# Nanobody variants against a Bacteroidota acylphosphatase

The target is an acylphosphatase from Bacteroidota: MPIAFEITIKGKVQGVFYRASTRDKATELGISGWCMNLDNGDVLIHAEGERVDLNALLLWCKVGPPKAKVDQVLHRETELKNYSGFRIRRA

The starting nanobody, numbered sequentially along its chain: EVQLVESGGRLVRTGGSLRLSCAASGFTSSLRTMGWFRQAPGKEREVVAAITVRSGLAWHADFVKGRFTISRDNAKNTVYLQMNSLKPEDTAVYYCAANEGGFSESRMKYWGQGTQVTVSS

Backbone model:
């Protein structure tokens, strides 16, 4: 059964292709949802999928793309919205 | 159509090592994930390890962690399962599987024929 995580990425994570890399990783893992930059410098992710796939995404989020400097990854289980595909949102 | 061919399964002694291979052919450009599953007689099939084809992100089930390692050779469209410190409980048919995203069994679209691994006391 799919579940949903809200994931918050803190650090030097904007302007370093974090969102594009997240979309690519989510696509490889069959995860639906979205990611976006927040005004405070964070990246916010809503991810829906199987628990094993979401846990794999979390592992990747702690590293991020090469130019990112990830300080912290926070997550919580949240409500499924049943998104189709994974998209980058604009603020 | 994608075809998966496993090889390398055989009889080995407890504590031994074995390397399984799975070669993918056909329309492989859409594949995103490959993995290894196993099924012992009378048991449900279970995921052993999986890897994202392009980025190489690997995942291993807890019951094999530290003993088995999945890896890939993208030039050959092949994934491997290196199995060390084998136990009789690892005796099973090992299946290669692939899909267009995700590690769970329910998402696997293509399956190989399986290769028998038998670990003797």
């Amino acid at each position: 059964m799919p579940i949903a995580f809200e994931i918050t990425i803190k650090g030097k994570v904007q302007g370093v292709f974090y969102r594009a890399s997240t979309r690519d990783k989510a696509t490889e893992l069959g995860i639906s949802g979205w990611c976006m930059n927040l005004d405070n410098g964070d990246v916010l992710i809503h991810a829906e999928g199987e628990r094993v796939d979401l846990n794999a995404l979390l592992l990747w989020c702690k590293v991020g793309p090469p130019k990112a400097k990830v300080d912290q990854v926070l997550h919580r289980e949240t409500e499924l919205k049943n998104y189709s595909g994974f998209r980058i949102r604009r603020a | 159509e994608v075809q998966l061919v496993e090889s390398g399964g055989r009889l080995v002694r407890t504590g031994g090592s074995l390397r399984l291979s799975c070669a993918a052919s056909g329309f492989t450009s859409s594949l995103r994930t490959m993995g290894w599953f196993r099924q012992a007689p009378g048991k449900e099939r279970e995921v052993v390890a999986a890897i994202t084809v392009r980025s190489g992100l690997a995942w291993h089930a807890d019951f094999v962690k530290g003993r088995f390692t999945i890896s890939r050779d993208n030039a050959k469209n092949t994934v491997y399962l290196q199995m060390n410190s084998l136990k009789p409980e690892d005796t099973a048919v090992y299946y290669c599987a692939a899909n267009e995203g995700g590690f769970s069994e329910s998402r696997m679209k293509y399956w190989g024929q399986g290769t028998q691994v038998t670990v003797s006391s």

Every structure and every effect on binding described here is computed by a predictive model, and none is measured.

## 1. R54P

Q: What happens when Arg54, in the binder's CDR2 loop, becomes proline?

A: Predicted binding is weaker, so the starting design remains the baseline. Arg54 only grazes target Glu28, yet with proline the model cannot place the binder confidently. So faint a contact explains little. Proline restricts the backbone and has no amide hydrogen to donate, which may disturb the loop's shape.

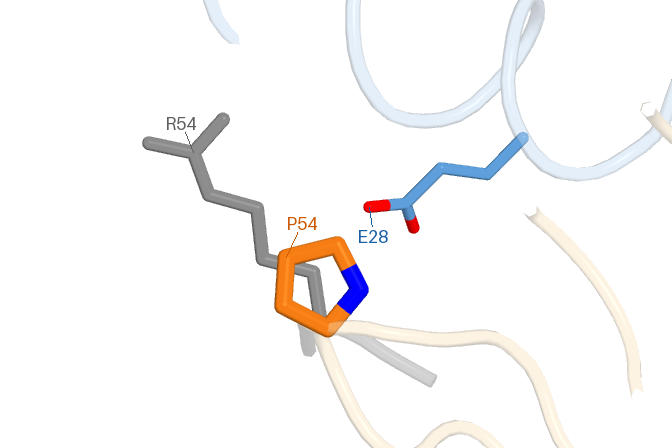
R54P beside target Glu28, with the old side chain in gray, the new one in orange and the target in blue. Each close-up shows one of several predicted models, with close polar atoms joined by dashes; the description keeps to bonds found in a majority of the models.

## 2. S55R

Q: How does the binder fare with arginine in place of Ser55 in CDR2?

A: The variant scores below the baseline and is set aside. Ser55 rests against target Lys25 and hydrogen-bonds to target Glu28 through both backbone and side chain. With arginine, no reliable binding arrangement emerges. A long, positive side chain may be unwelcome beside the positive lysine.

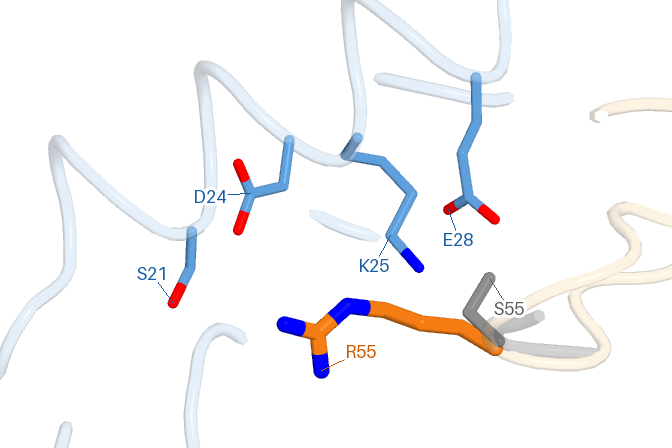
S55R laid onto the baseline's pose, with target Ser21, Asp24, Lys25 and Glu28.

## 3. G101A

Q: Alanine adds a methyl group at Gly101 in the binder's CDR3. What follows?

A: Predicted binding is far stronger, and G101A enters the baseline. Glycine brushes target Glu28, Leu29 and Gly30, and alanine adds only a light touch on Thr27. Elsewhere, binder Leu57 gains packing against target Lys25, while hydrogen bonds involving backbone atoms are lost from binder Thr33 and Ser55 to target Glu28, and from binder Gly102 to target Leu29.

These contacts do not account for so large a gain. One possibility is that alanine, being less flexible than glycine, steadies CDR3 in a useful shape.

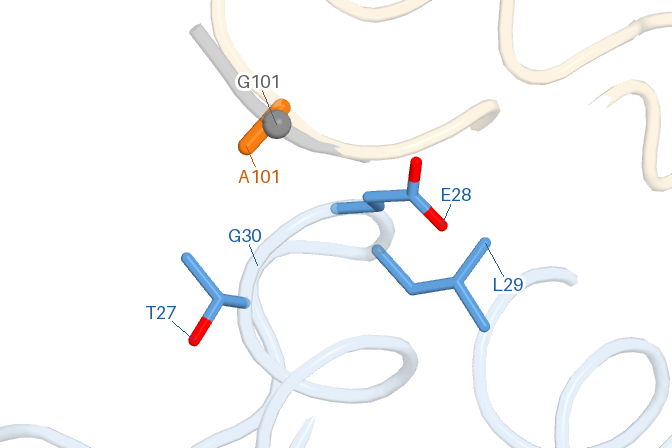
G101A with target Thr27, Glu28, Leu29 and Gly30.

## 4. L57F

Q: What is the effect of exchanging the binder's Leu57, in CDR2, for phenylalanine?

A: The calculation favors the edit, and it is carried forward. Leucine lies against target Lys25, Ala56 and Trp60. Phenylalanine keeps those partners and also reaches Leu59, although binder Phe103 loses its packing against target Val52. The larger, flat ring probably covers more of this mostly nonpolar helical surface, to which the lysine can contribute its hydrocarbon stem.

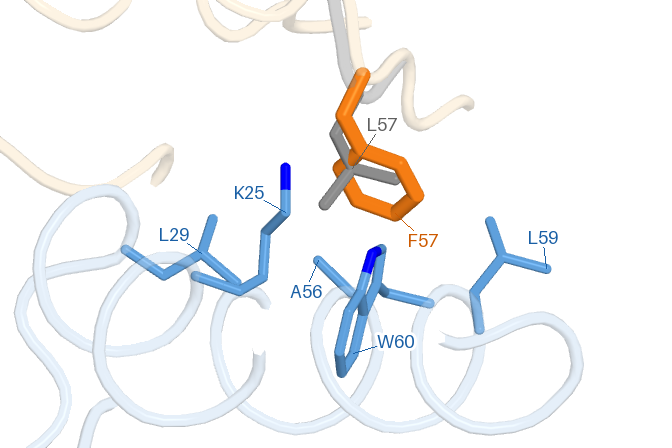
L57F among target Lys25, Leu29, Ala56, Leu59 and Trp60.

## 5. S55N

Q: How does asparagine compare with serine at the binder's CDR2 position 55?

A: The two score about the same, and the baseline keeps serine. Ser55 now hydrogen-bonds to target Lys25 and Glu28, whereas asparagine bonds only to Glu28. The binder's framework residue Val47 gains packing against target Val52, and its Ser104 gains a hydrogen bond to target Asp53, but its Arg32 stops leaning on Glu28. The gains and losses from this swap of neutral polar groups may roughly cancel.

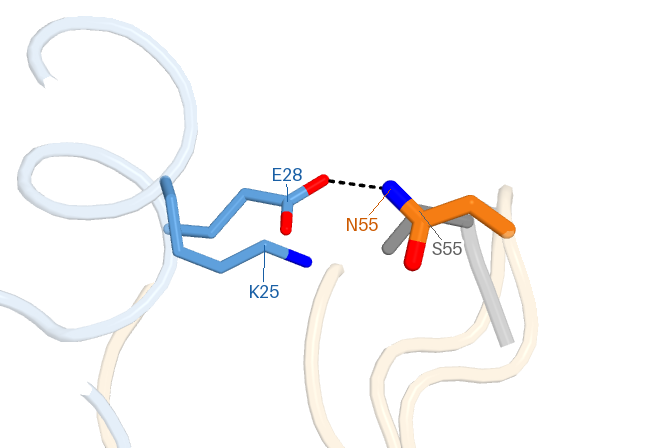
S55N next to target Lys25 and Glu28.

## 6. G102M

Q: What does methionine do in place of Gly102 in the binder's CDR3?

A: It is predicted to diminish binding greatly, so glycine stays. The backbone of Gly102 hydrogen-bonds directly to the backbone of target Glu28, which brings the two chains close together. The methionine variant has no dependable pose, perhaps because that close approach leaves no room for its side chain.

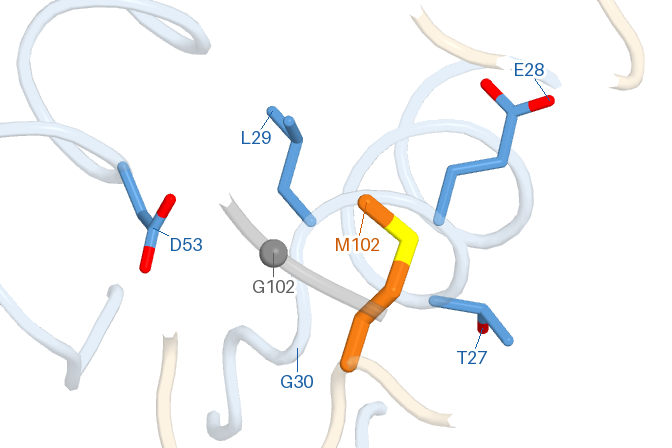
G102M laid onto the baseline's pose, with target Thr27 through Gly30 and Asp53.

## 7. F57Q

Q: Suppose the binder's Phe57, in CDR2, becomes glutamine. How does the variant score?

A: It scores far below the baseline and is dropped. The ring's packing against target Lys25, Ala56, Leu59 and Trp60 gives way to hydrogen bonds with Lys25 and the Ala56 backbone. Binder Trp59 also loses its packing against Ala56, while binder Phe103 regains target Val52. New hydrogen bonds appear to be poor compensation for uncovering a nonpolar patch.

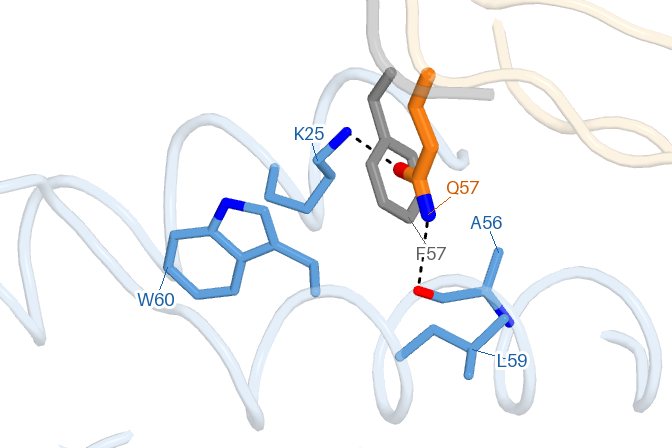
F57Q with target Lys25, Ala56, Leu59 and Trp60.

## 8. F57V

Q: What happens with valine at the same binder position?

A: Predicted binding is much weaker, and Phe57 is retained. Of the ring's target partners, valine reaches only Lys25. Nearby, binder Thr52 settles against target Leu29, binder Arg54 gains a backbone hydrogen bond to target Glu28, and binder Ser55 trades its hydrogen bond to Lys25 for packing. Taken with leucine and glutamine, valine suggests that this position needs reach as well as nonpolar character.

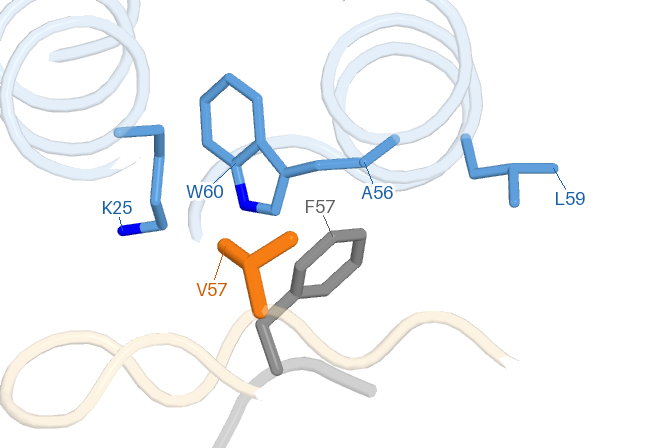
F57V facing target Lys25, Ala56, Leu59 and Trp60.

## 9. G102N

Q: How does the binder respond to asparagine at Gly102 in CDR3?

A: The calculation strongly disfavors it, and the baseline stands. Glycine makes its backbone hydrogen bond to target Glu28, but with asparagine the binder's placement becomes uncertain. Asparagine can adopt some backbone shapes typical of glycine, so the result hints that space is limiting here, whether the side chain is polar or nonpolar.

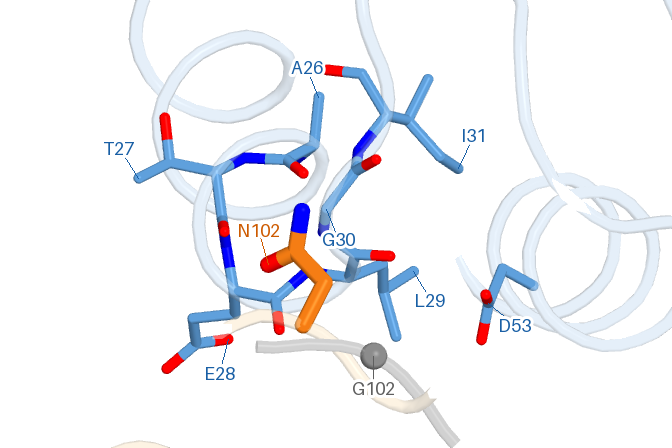
G102N laid onto the baseline's pose, with target Ala26 through Ile31 and Asp53.

## 10. F103L

Q: Leucine replaces Phe103 in the binder's CDR3. What is the result?

A: Predicted binding is far weaker, so phenylalanine stays. Phe103 nestles against target Leu29 and Ala56 while its backbone hydrogen-bonds to target Asp53. Although leucine is also hydrophobic, it yields no trustworthy model of the complex. The ring's size and flat shape may be needed to seat CDR3 against the target's helices.

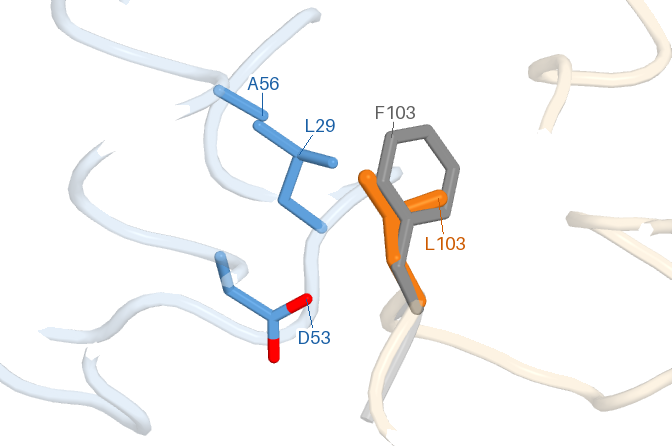
F103L with target Leu29, Asp53 and Ala56.

## 11. G102A

Q: What comes of changing the binder's Gly102, in CDR3, to alanine?

A: This variant scores far below the baseline and is not kept. The model no longer settles on a pose, so the backbone bond to target Glu28 cannot be traced. Even a methyl group seems too much here, through crowding or restricted backbone angles. The same substitution is strongly favored at position 101, so neighboring glycines need to be judged separately.

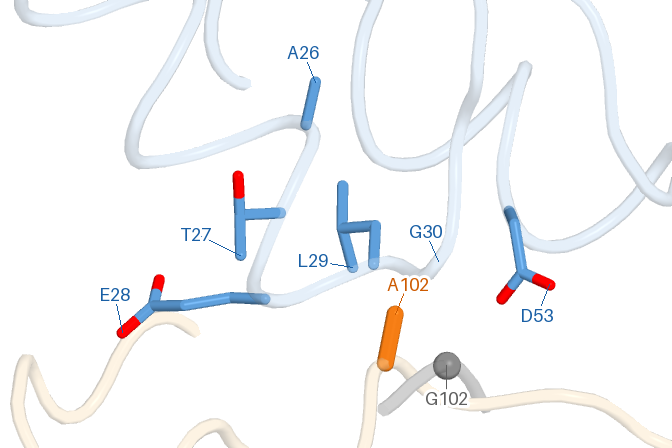
G102A laid onto the baseline's pose, with target Ala26 through Gly30 and Asp53.

## 12. S55D

Q: Aspartate brings a negative charge to the binder's CDR2 position 55. How does it fare?

A: It is predicted to boost binding, and S55D joins the baseline. Serine's hydrogen bonds to target Lys25 and Glu28 are replaced by a salt bridge to Lys25, at the price of sitting near the negative Glu28. Binder Thr52 gains a hydrogen bond to Lys25, and binder Arg54 now presses against Glu28, though it also nears the like-charged Lys25.

Pairing with the lysine plausibly outweighs these repulsions. That reading fits the series at position 55: positive arginine is disfavored, neutral asparagine changes little, and negative aspartate is favored.

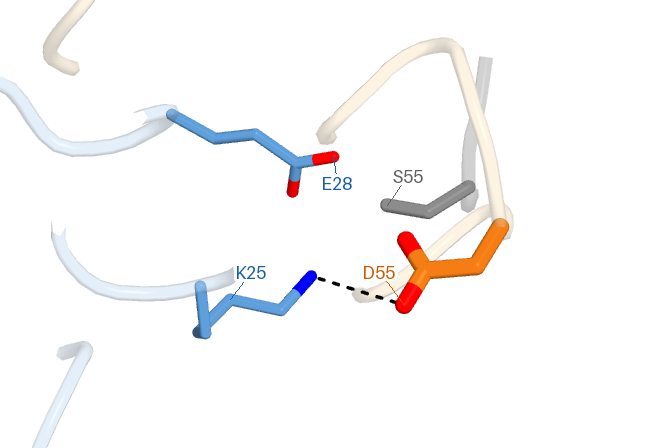
S55D beside target Lys25 and Glu28.

## 13. G102K

Q: What is the effect of lysine at Gly102 in the binder's CDR3?

A: Predicted binding is much weaker, leaving the baseline as it is. Lysine could in principle pair with target Glu28, but the model finds no convincing complex. Glycine's bond is to that residue's backbone, and a complementary charge probably cannot make up for disturbing so close a fit.

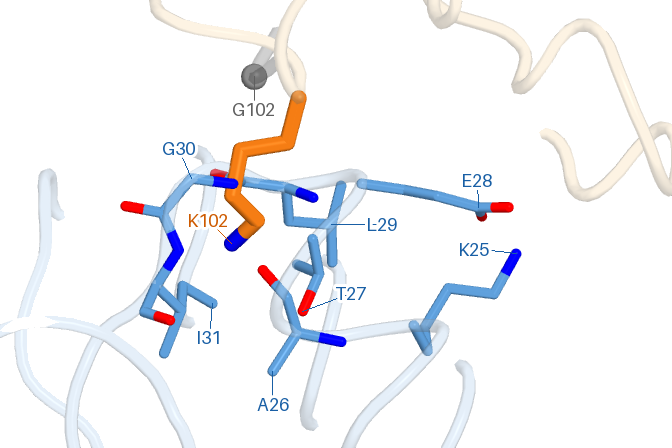
G102K laid onto the baseline's pose, with target Lys25 through Ile31.

## 14. G102T

Q: How does threonine compare with glycine at binder position 102?

A: Threonine is heavily disfavored by the calculation, and glycine remains. In place of the complex with its backbone bond to target Glu28, there is only an uncertain arrangement. Threonine branches right beside the backbone, which would suit neither a cramped site nor a turn that relies on glycine's flexibility.

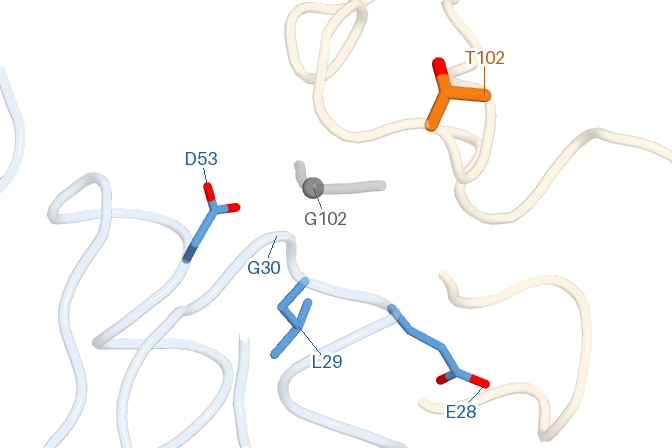
G102T laid onto the baseline's pose, with target Glu28, Leu29, Gly30 and Asp53.

## 15. T33Y

Q: In the binder's CDR1, Thr33 becomes tyrosine. What follows?

A: The edit is predicted to diminish binding sharply and is discarded. Thr33 makes only glancing contact with target Glu28, yet the tyrosine variant cannot be positioned with confidence. A light contact need not mean spare room: the large ring may crowd the target or the binder's own neighboring loops.

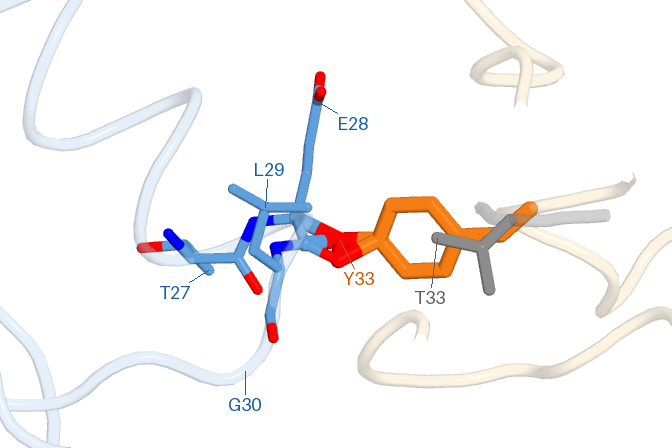
T33Y near target Thr27, Glu28, Leu29 and Gly30.

## 16. S104R

Q: What does arginine do in place of Ser104 in the binder's CDR3?

A: The variant scores below the baseline, so serine is kept. Ser104 lies against target Glu50 and makes a backbone hydrogen bond to target Asp53. Arginine packs against Glu50 and target Val52, and both it and binder Arg107 form salt bridges to Glu50, but the bond to Asp53 disappears. Salt bridges exposed to water often contribute little, and these may not repay the lost bond and the cost of ordering a long side chain.

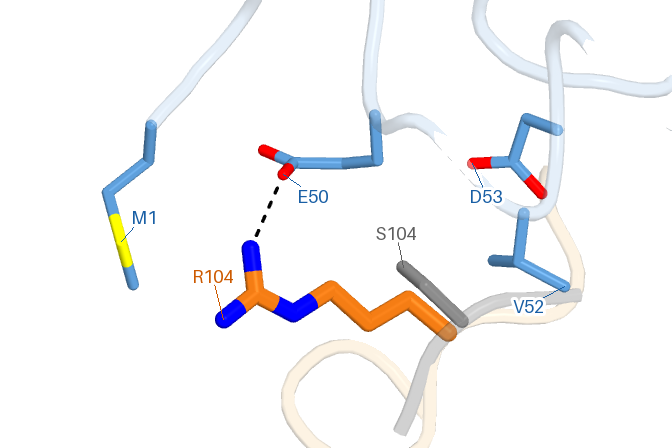
S104R with target Met1, Glu50, Val52 and Asp53.

## 17. R32K

Q: How does the binder fare when Arg32, in CDR1, becomes lysine?

A: Predicted binding is essentially unchanged, and the baseline keeps arginine. Arg32 leans on target Glu28, whereas lysine makes no lasting contact with the target. That packing therefore seems to contribute little.

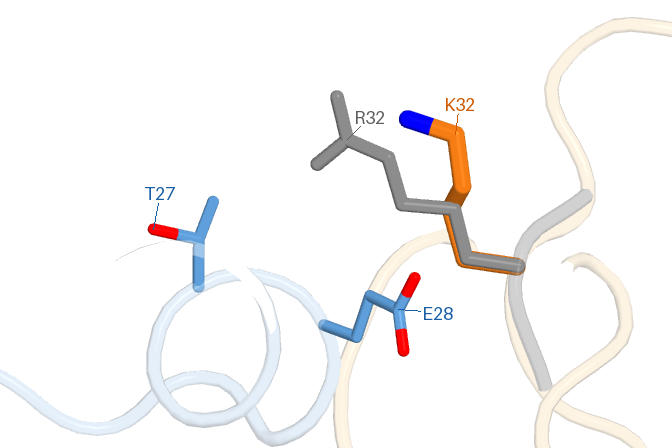
R32K near target Thr27 and Glu28.

## The resulting design and what the target wants

The best design overall carries S55D/L57F/G101A. Its predicted binding is far stronger than that of the starting nanobody, and its interface is modelled with confidence.

Its sequence is: EVQLVESGGRLVRTGGSLRLSCAASGFTSSLRTMGWFRQAPGKEREVVAAITVRDGFAWHADFVKGRFTISRDNAKNTVYLQMNSLKPEDTAVYYCAANEAGFSESRMKYWGQGTQVTVSS

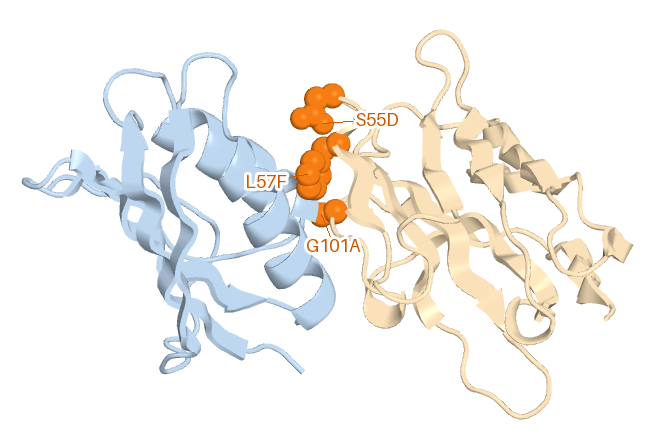
The whole final complex, with the target in pale blue, the binder in pale orange and the side chains that differ from the start as orange spheres.

The predictions favor a binder that lays aromatic side chains across the target's nonpolar helical surface. Binder Phe57 covers target Lys25, Ala56, Leu59 and Trp60, and binder Phe103 covers target Leu29 and Ala56. The binder's Trp59 and Val47 add packing around target Val52, though no variant tests them.

Among the polar contacts, the calculation prefers a negative side chain at binder position 55, paired with target Lys25. At position 104 it prefers serine, with its backbone bond to target Asp53, over arginine. Earlier in CDR3, it favors alanine at 101 and glycine at 102, where the binder's backbone meets that of target Glu28. Binder position 32 accepts either arginine or lysine.

The predictions argue against any of the tested side chains at binder position 102, a small or polar residue at 57, leucine at 103, tyrosine at 33, proline at 54 and arginine at 55. They also caution against trading nonpolar coverage or a close backbone fit for extra hydrogen bonds and salt bridges.